The target was the head-tail adaptor protein from Achromobacter, possibly a single domain of it, and the binder was a 67-residue minibinder.

Target sequence: MLAYRLRHRVAIEELSTVRGSDGRVETWQALALDSDTVFDSVPAEVLTGPGREVIASGAPQESGVARVAIRWFPISDERLGRCRIVWNGRAYRIESVETDRTARQEWRFRAVADKGRGV

Starting binder sequence: GYTVEIRPVRLDGERYVRVRVTRRDADGRLRSIPVIIPMAALTPKNWRAILEAAIEAAKRRLRELEQ

Computed backbone of the complex, before any changes:
């Protein structure tokens, strides 16, 4: 994993349930593996649309898809797939989780922003 | 002890409440676990109970992470 590529910070959040007096509420909690490994702000590569590559199309691109890479750590791809990624004030639903099982240098995600109606 | 911060946050136009519980560990470092609650899940009847449960869940998580 080349550190100079990790120019952004992301949060990785895991769905969790908080039990209230009249039922359960689903919440998002920062993914944490131990006291030194909490994913509320981790270095990441984030690539959205064609902004960094020269593509002559010129078409406007809404940022709906992000490709995210972070340092590898020992966790199942199933657990990561249940997380979401928060970057630049947006929440991204993870659609795929990949790693090179031989090299184990990085986790790579394809994530899609869920555009909600804000006020 | 624990410090608790509760703030509204907005992600992609949707409103959430962030509950951040912070404590100082034995090494003197501040450790915190944020819990993000959808605002739509909070009602006049349940908001206090849900916030209290979120605070306790974060405290428990911090203890578990330190062994």
């Amino acid at each position: 994993m080349l550190a100079y590529r990790l120019r952004h910070r992301v949060a990785i959040e895991e769905l969790s349930t908080v039990r209230g007096s009249d039922g359960r509420v689903e919440t998002w909690q920062a993914l944490a593996l131990d006291s030194d490994t909490v994913f509320d702000s981790v270095p990441a590569e984030v690539l959205t649309g064609p902004g960094r590559e020269v593509i002559a199309s010129g078409a406007p691109q809404e940022s709906g898809v992000a490709r995210v890479a972070i340092r590898w750590f020992p966790i199942s791809d199933e657990r990561l797939g249940r997380c979401r990624i928060v970057w630049n004030g947006r929440a991204y639903r993870i659609e795929s989780v990949e790693t090179d099982r031989t090299a184990r240098q990085e986790w790579r995600f394809r994530a899609v922003a869920d555009k909600g109606r804000g006020v | 002890g624990y410090t608790v911060e509760i703030r509204p946050v907005r992600l992609d136009g949707e409103r959430y409440v962030r509950v951040r519980v912070t404590r100082r560990d034995a090494d003197g470092r501040l450790r915190s676990i944020p819990v993000i609650i959808p605002m739509a899940a909070l009602t006049p009847k349940n908001w206090r109970a849900i916030l209290e449960a979120a605070i306790e869940a974060a405290k428990r998580r911090l203890r578990e992470l330190e062994q």

All structures and binding effects described here are computed predictions, not measurements, and may be mistaken.

The first variant, I50M in the binder's helix, was expected to reduce affinity relative to the starting design. It replaced a branched hydrophobic side chain with a more flexible one. Neither sequence could be placed reliably on the target, so contacts offered no explanation.

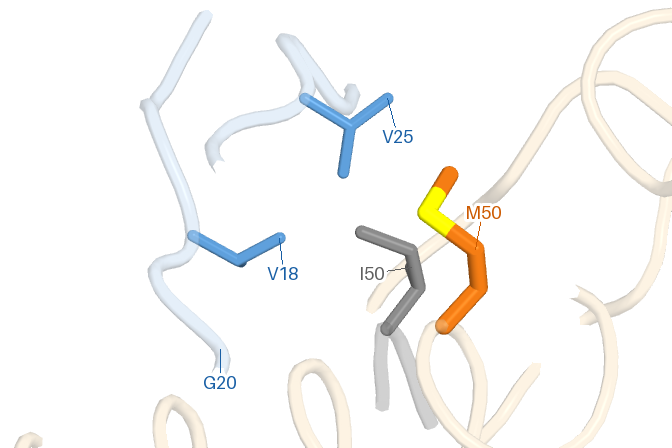
I50M near target V18, G20 and V25, with the old side chain gray, the new one orange and target residues blue. Dashes in these pictures mark polar contacts in a single prediction; only those that persist from model to model count as bonds in the text.

Combining the loop mutations D12Y and A41L with I50D in the helix was also expected to reduce affinity. The binding mode remained uncertain, and the effect could not be assigned to any one mutation. The starting design was retained.

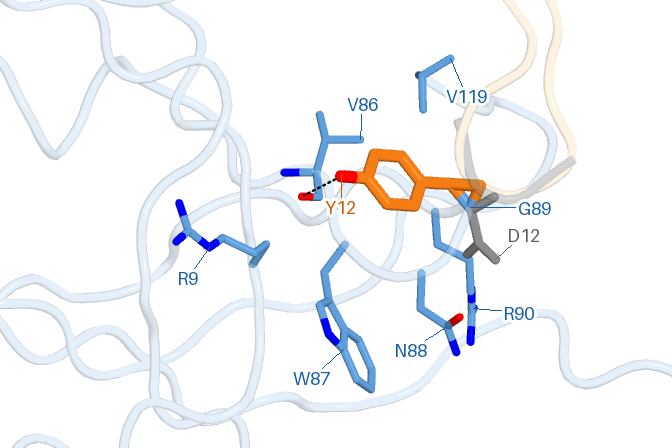
D12Y near target R9, V86, N88 and R90, with the old binder laid onto the new pose.

L11I in the binder's first strand, together with I33M in its third, was expected to enhance affinity greatly. A well-defined complex emerged, in which binder I11 packed against target V86, R90 and A91, and binder M33 against target Q29. Isoleucine favors strands and may have suited that largely nonpolar patch, although the two contributions were not separated. Both mutations were carried forward.

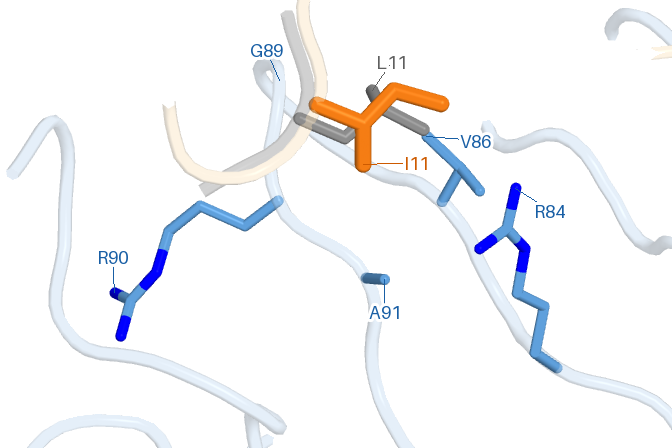
L11I among target R84, V86, G89, R90 and A91.

A large reduction in affinity was expected from K45R, in a binder loop, paired with A57L in the helix. The arginine formed a salt bridge with target D22, which the lysine had only grazed. The leucine brushed target S16, T17 and V18, as well as the Q29 that alanine had approached, without packing firmly. Its bulk may have kept the helix from settling, outweighing the salt bridge. Neither mutation was kept.

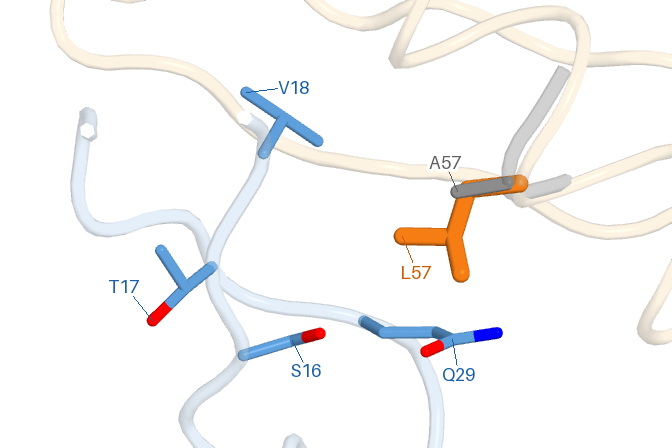
A57L beside target S16, T17, V18 and Q29.

The variant carrying P34Y, K45Y and R61L was expected to reduce affinity sharply. In the third strand, Y34 kept the proline's contacts with target A30 and D40 and added packing and a hydrogen bond with target E13. Y45, like the lysine, scarcely reached target D22. In the helix, L61 gave up the arginine's hydrogen bond to the target A32 backbone and its packing on target Q29, while binder I36 stopped packing on target W28. These losses plausibly outweighed the gains, and the variant was dropped.

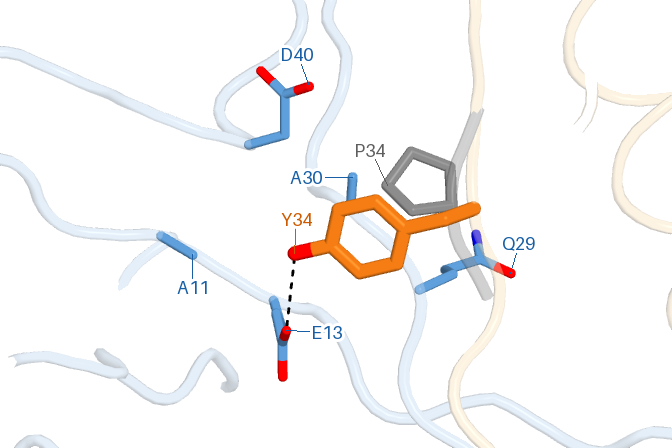
P34Y with target A11, E13, Q29, A30 and D40.

E14S in the second strand and L65I near the end of the helix were together expected to reduce affinity. Binder I65 preserved the leucine's packing on target A32, D34 and S35 and added a backbone hydrogen bond with S35. The short, neutral S14, however, lost the glutamate's salt bridge with target K115, a possible cause of the decline. The best design so far was unchanged.

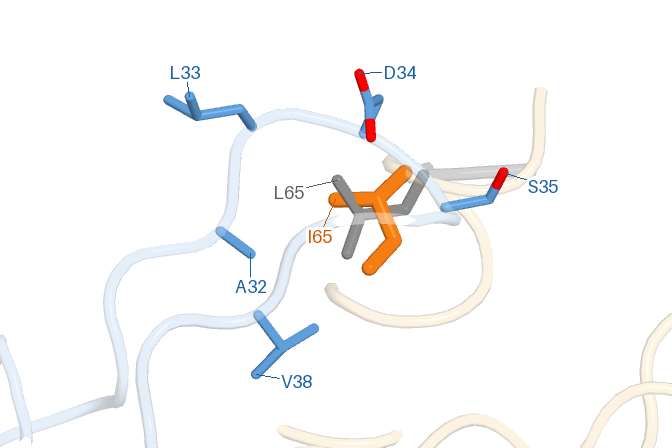
L65I against target A32, L33, D34, S35 and V38.

The single helix mutation A49S was expected to enhance affinity substantially. The alanine had made only glancing contact with target G20 and S21, whereas the serine packed on G20 and hydrogen-bonded to the backbone of target D22. Binder N46 and I50 also gained packing on target D22 and R24, respectively. A small hydroxyl group apparently secured this target loop while letting the helix lie close. A49S joined the best design so far.

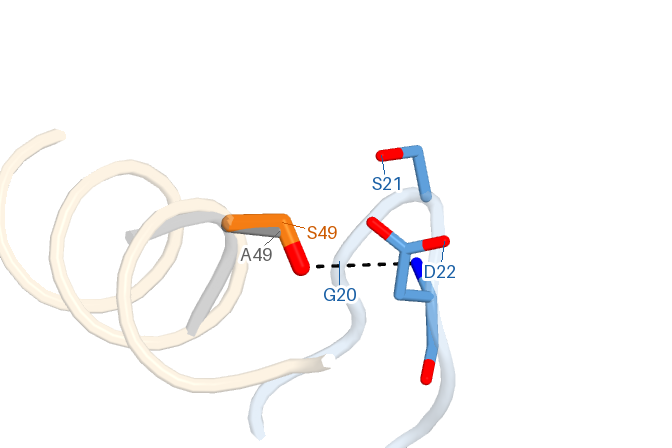
A49S beside target G20, S21 and D22.

With I11E, E14L and S49T, affinity was expected to fall steeply. The variant had no dependable binding mode and was set aside. Binder E14 had no stable contact in the best design so far, so the likelier causes were a charge facing target V86 and A91 at position 11, or an added methyl group close to target G20 at position 49.

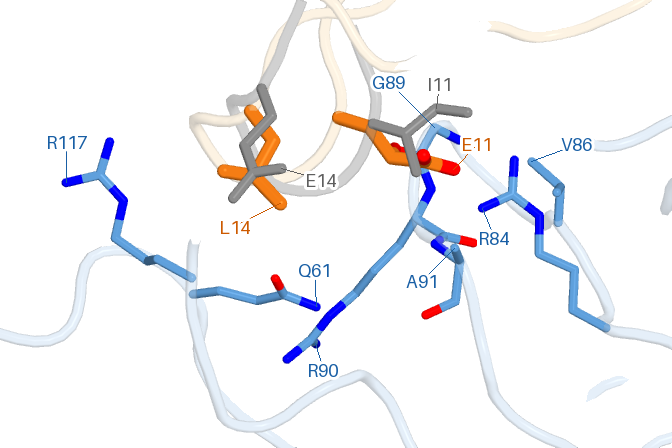
I11E and E14L with target R84, V86, R90, A91 and R117.

Three strand mutations, E14D, P34T and I36K, were jointly expected to enhance affinity. Binder D14 formed a salt bridge with target R117. T34 traded the proline's packing for a hydrogen bond to target D40, and K36 traded packing on target W28 for packing and a salt bridge with target E13. Both positions kept their backbone hydrogen bonds, to target A30 and W28 respectively. Binder Y16 also gained a hydrogen bond to target R84, while binder R20 lost a salt bridge with target D40. Better polar pairing probably explained the gain, though no mutation was isolated. All three were carried forward.

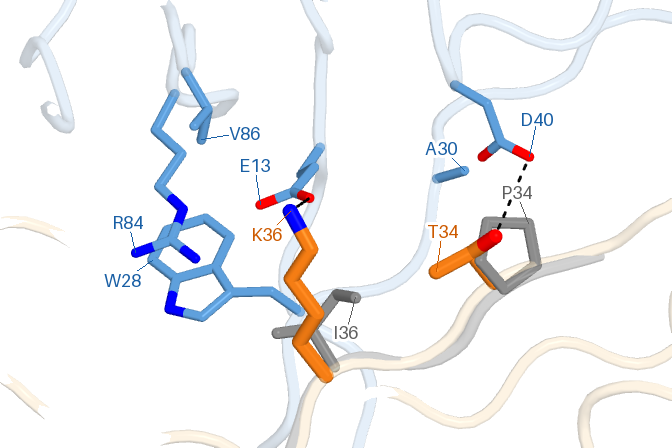
I36K and P34T with target E13, W28, A30, D40 and R84.

A54L and L65H, both in the helix, were expected to cause a large drop in affinity. Binder A54 had packed on target V18, and binder L65 on target A32, D34 and S35, but the variant could not be positioned with confidence. Crowding at position 54 or poorer packing by the polar histidine could have been responsible. Both were discarded.

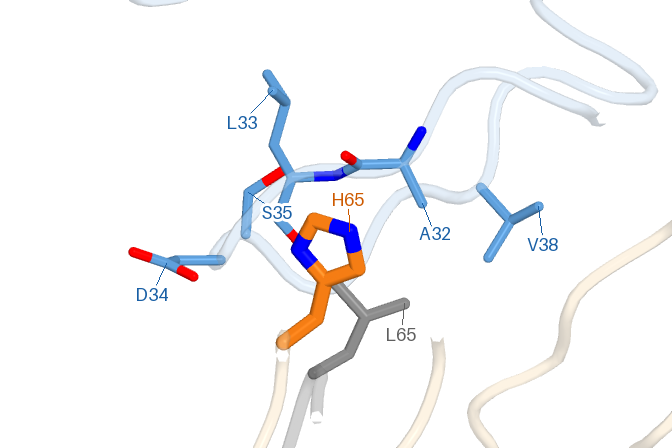
L65H near target A32, L33, D34, S35 and V38.

M33F was expected to leave affinity essentially unchanged. The phenylalanine still packed on target Q29 and exchanged target V38 for A30, suggesting that the site accepted either side chain. Additional contacts elsewhere, including a salt bridge from binder D14 to target K115, brought no evident benefit, and methionine was retained.

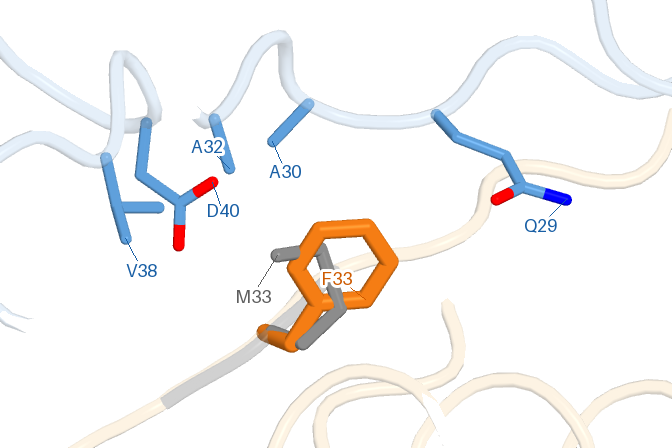
M33F among target Q29, A30, A32, V38 and D40.

No appreciable change in affinity was expected from D12G, M33Q and V35I. Binder G12 kept the backbone hydrogen bond with target G89 but lost the aspartate's packing on target R90 and hydrogen bond to the A91 backbone. Q33 made only light contacts, and I35 packed on target T27 but no longer on Q29. Binder R61 gained packing on target Q29 and a hydrogen bond to the A30 backbone, which may have compensated. The variant was not adopted.

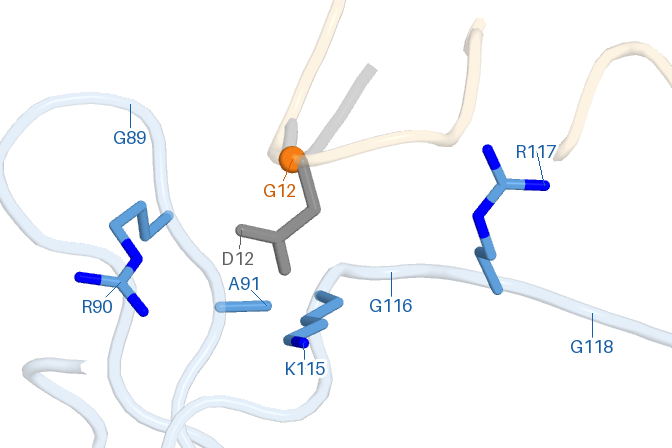
D12G near target G89, R90, A91, K115 and R117.

R31D in the third strand, combined with A57L, was expected to reduce affinity. Binder R31 had hydrogen-bonded to the target S35 backbone and formed a salt bridge with target D36; the aspartate did neither and brought a negative charge toward an acidic loop. L57 again made only marginal contacts. Binder R29 also lost its salt bridge with target D36, and binder R61 its hydrogen bond to target A32. Either mutation could have contributed, and neither was kept.

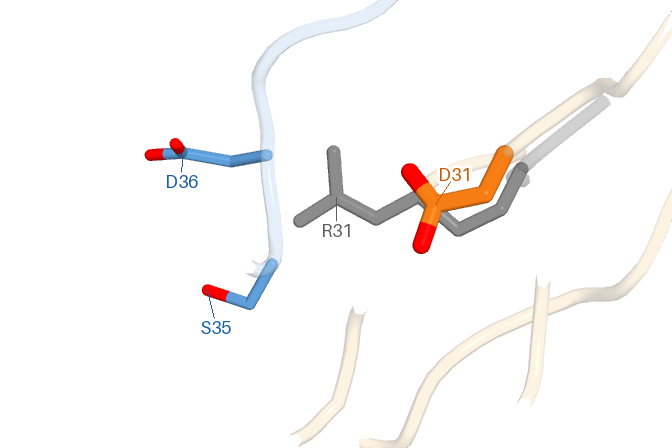
R31D beside target S35 and D36.

On its own, I11W was expected to reduce affinity markedly. The tryptophan packed on target V86 and G89 but lost the isoleucine's contacts with R90 and A91. Neighboring binder D12 lost its hold on target G89, R90 and A91, including the backbone pairing, and binder K36 came close to the like-charged target R84. The ring was probably too large for the site, so isoleucine stayed.

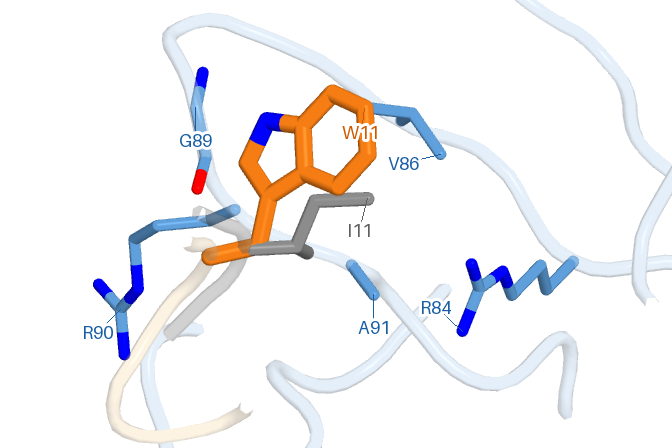
I11W among target R84, V86, G89, R90 and A91.

The combination of D14W, R31N and S49Y was expected to reduce affinity severely. No reliable complex was obtained, and the variant was rejected. It removed the charges that had paired with target R117 and D36 and put a large ring where serine had fitted against target G20 and D22. Any of these changes could have disrupted the interface.

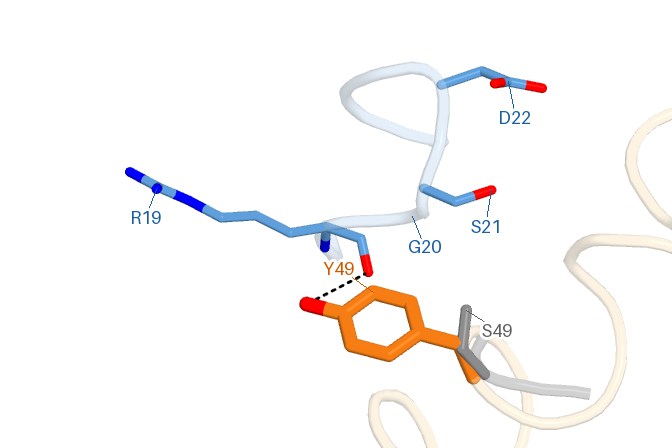
S49Y near target R19, G20, S21 and D22.

For S32V with T34N, both in the third strand, affinity was expected to stay about the same. Binder position 32 remained peripheral, only skimming the target. N34 reproduced the threonine's backbone pairing with target A30 and its hydrogen bond to target D40, suggesting that either small polar residue could serve. The best design so far was retained.

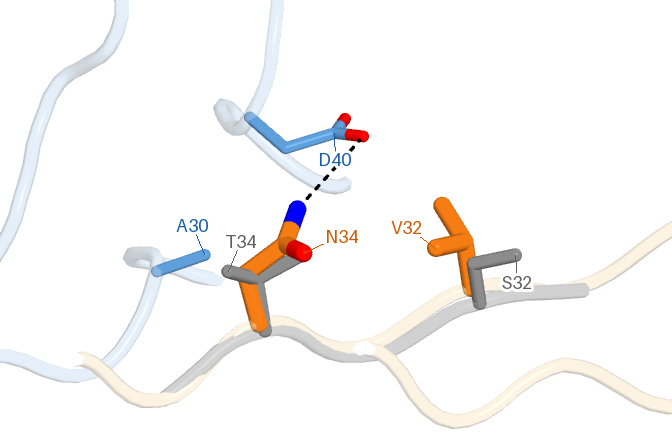
T34N and S32V with target A30 and D40.

An expected reduction in affinity followed R61Y alone. The tyrosine merely grazed target Q29 and lost the arginine's hydrogen bond to the target A32 backbone. That bond seemed to matter more than relieving the like-charge approach to target R79 or restoring the salt bridge between binder R20 and target D40. Arginine was kept.

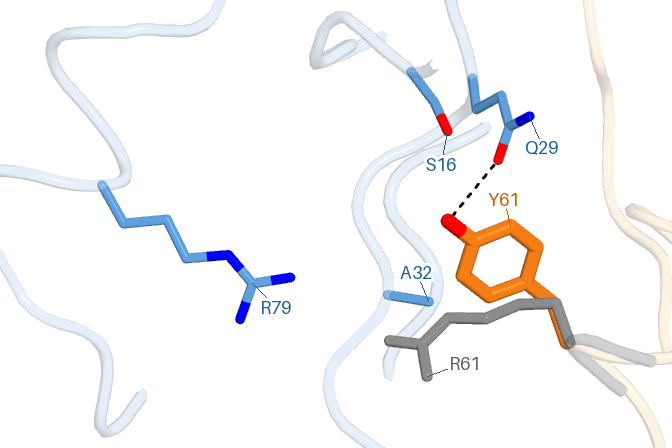
R61Y with target S16, Q29, A32 and R79.

R29M in the third strand, with N46E and R61M in the helix, was expected to reduce affinity greatly. The binding mode again became uncertain, and the variant was not kept. The methionines could not reproduce the arginines' polar contacts with target D36 and A32, and binder E46 put a negative charge where asparagine had packed on target D22. Their separate effects were unresolved.

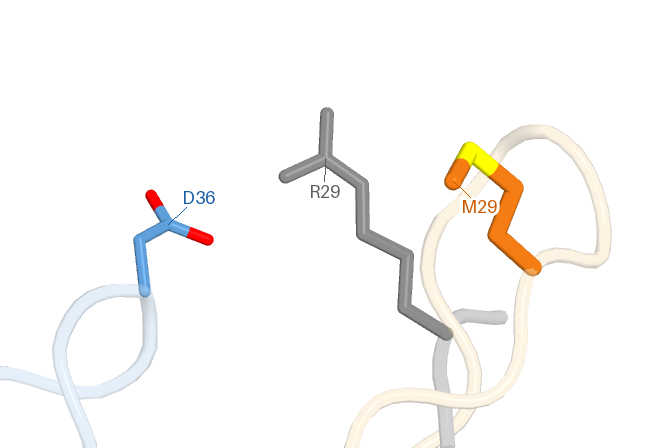
R29M near target D36, with the variant laid onto the earlier design's pose.

The best design overall carried L11I, E14D, I33M, P34T, I36K and A49S. It had a confidently modelled interface and was expected to enhance affinity greatly over the starting design.

Final binder sequence: GYTVEIRPVRIDGDRYVRVRVTRRDADGRLRSMTVKIPMAALTPKNWRSILEAAIEAAKRRLRELEQ

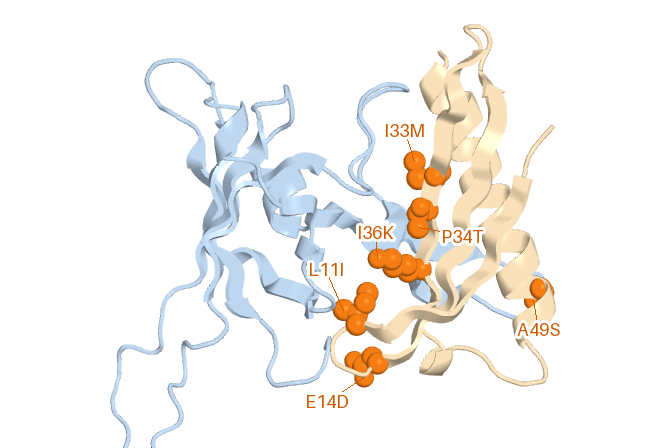
The final complex, with the target pale blue, the binder pale orange and the side chains that differ from the start shown as orange spheres.

Overall, the predictions favored a binder whose third strand paired with the backbone of target W28 and A30, supported by complementary side chains. These were threonine or asparagine at binder position 34 for target D40, lysine at 36 for target E13, and arginines at 29 and 31 for target D36. Nearby, methionine or phenylalanine served at 33. The other strands contributed isoleucine at 11 against target V86, R90 and A91, and aspartate at 14 opposite target R117. Along the helix, the predictions favored serine at 49 against the target G20–D22 loop, alanines at 54 and 57, arginine at 61 for the target A32 backbone, and leucine at 65 against target A32, D34 and S35.

Single mutations supported the choices at binder positions 11, 49 and 61 most directly, while most other preferences were inferred from combined mutations. The predictions argued against a bulky ring at 11 and against replacing R61. Less conclusively, they disfavored a charge at 11, side chains larger than serine at 49 or alanine at 54 and 57, and acidic residues facing target D22 or D36.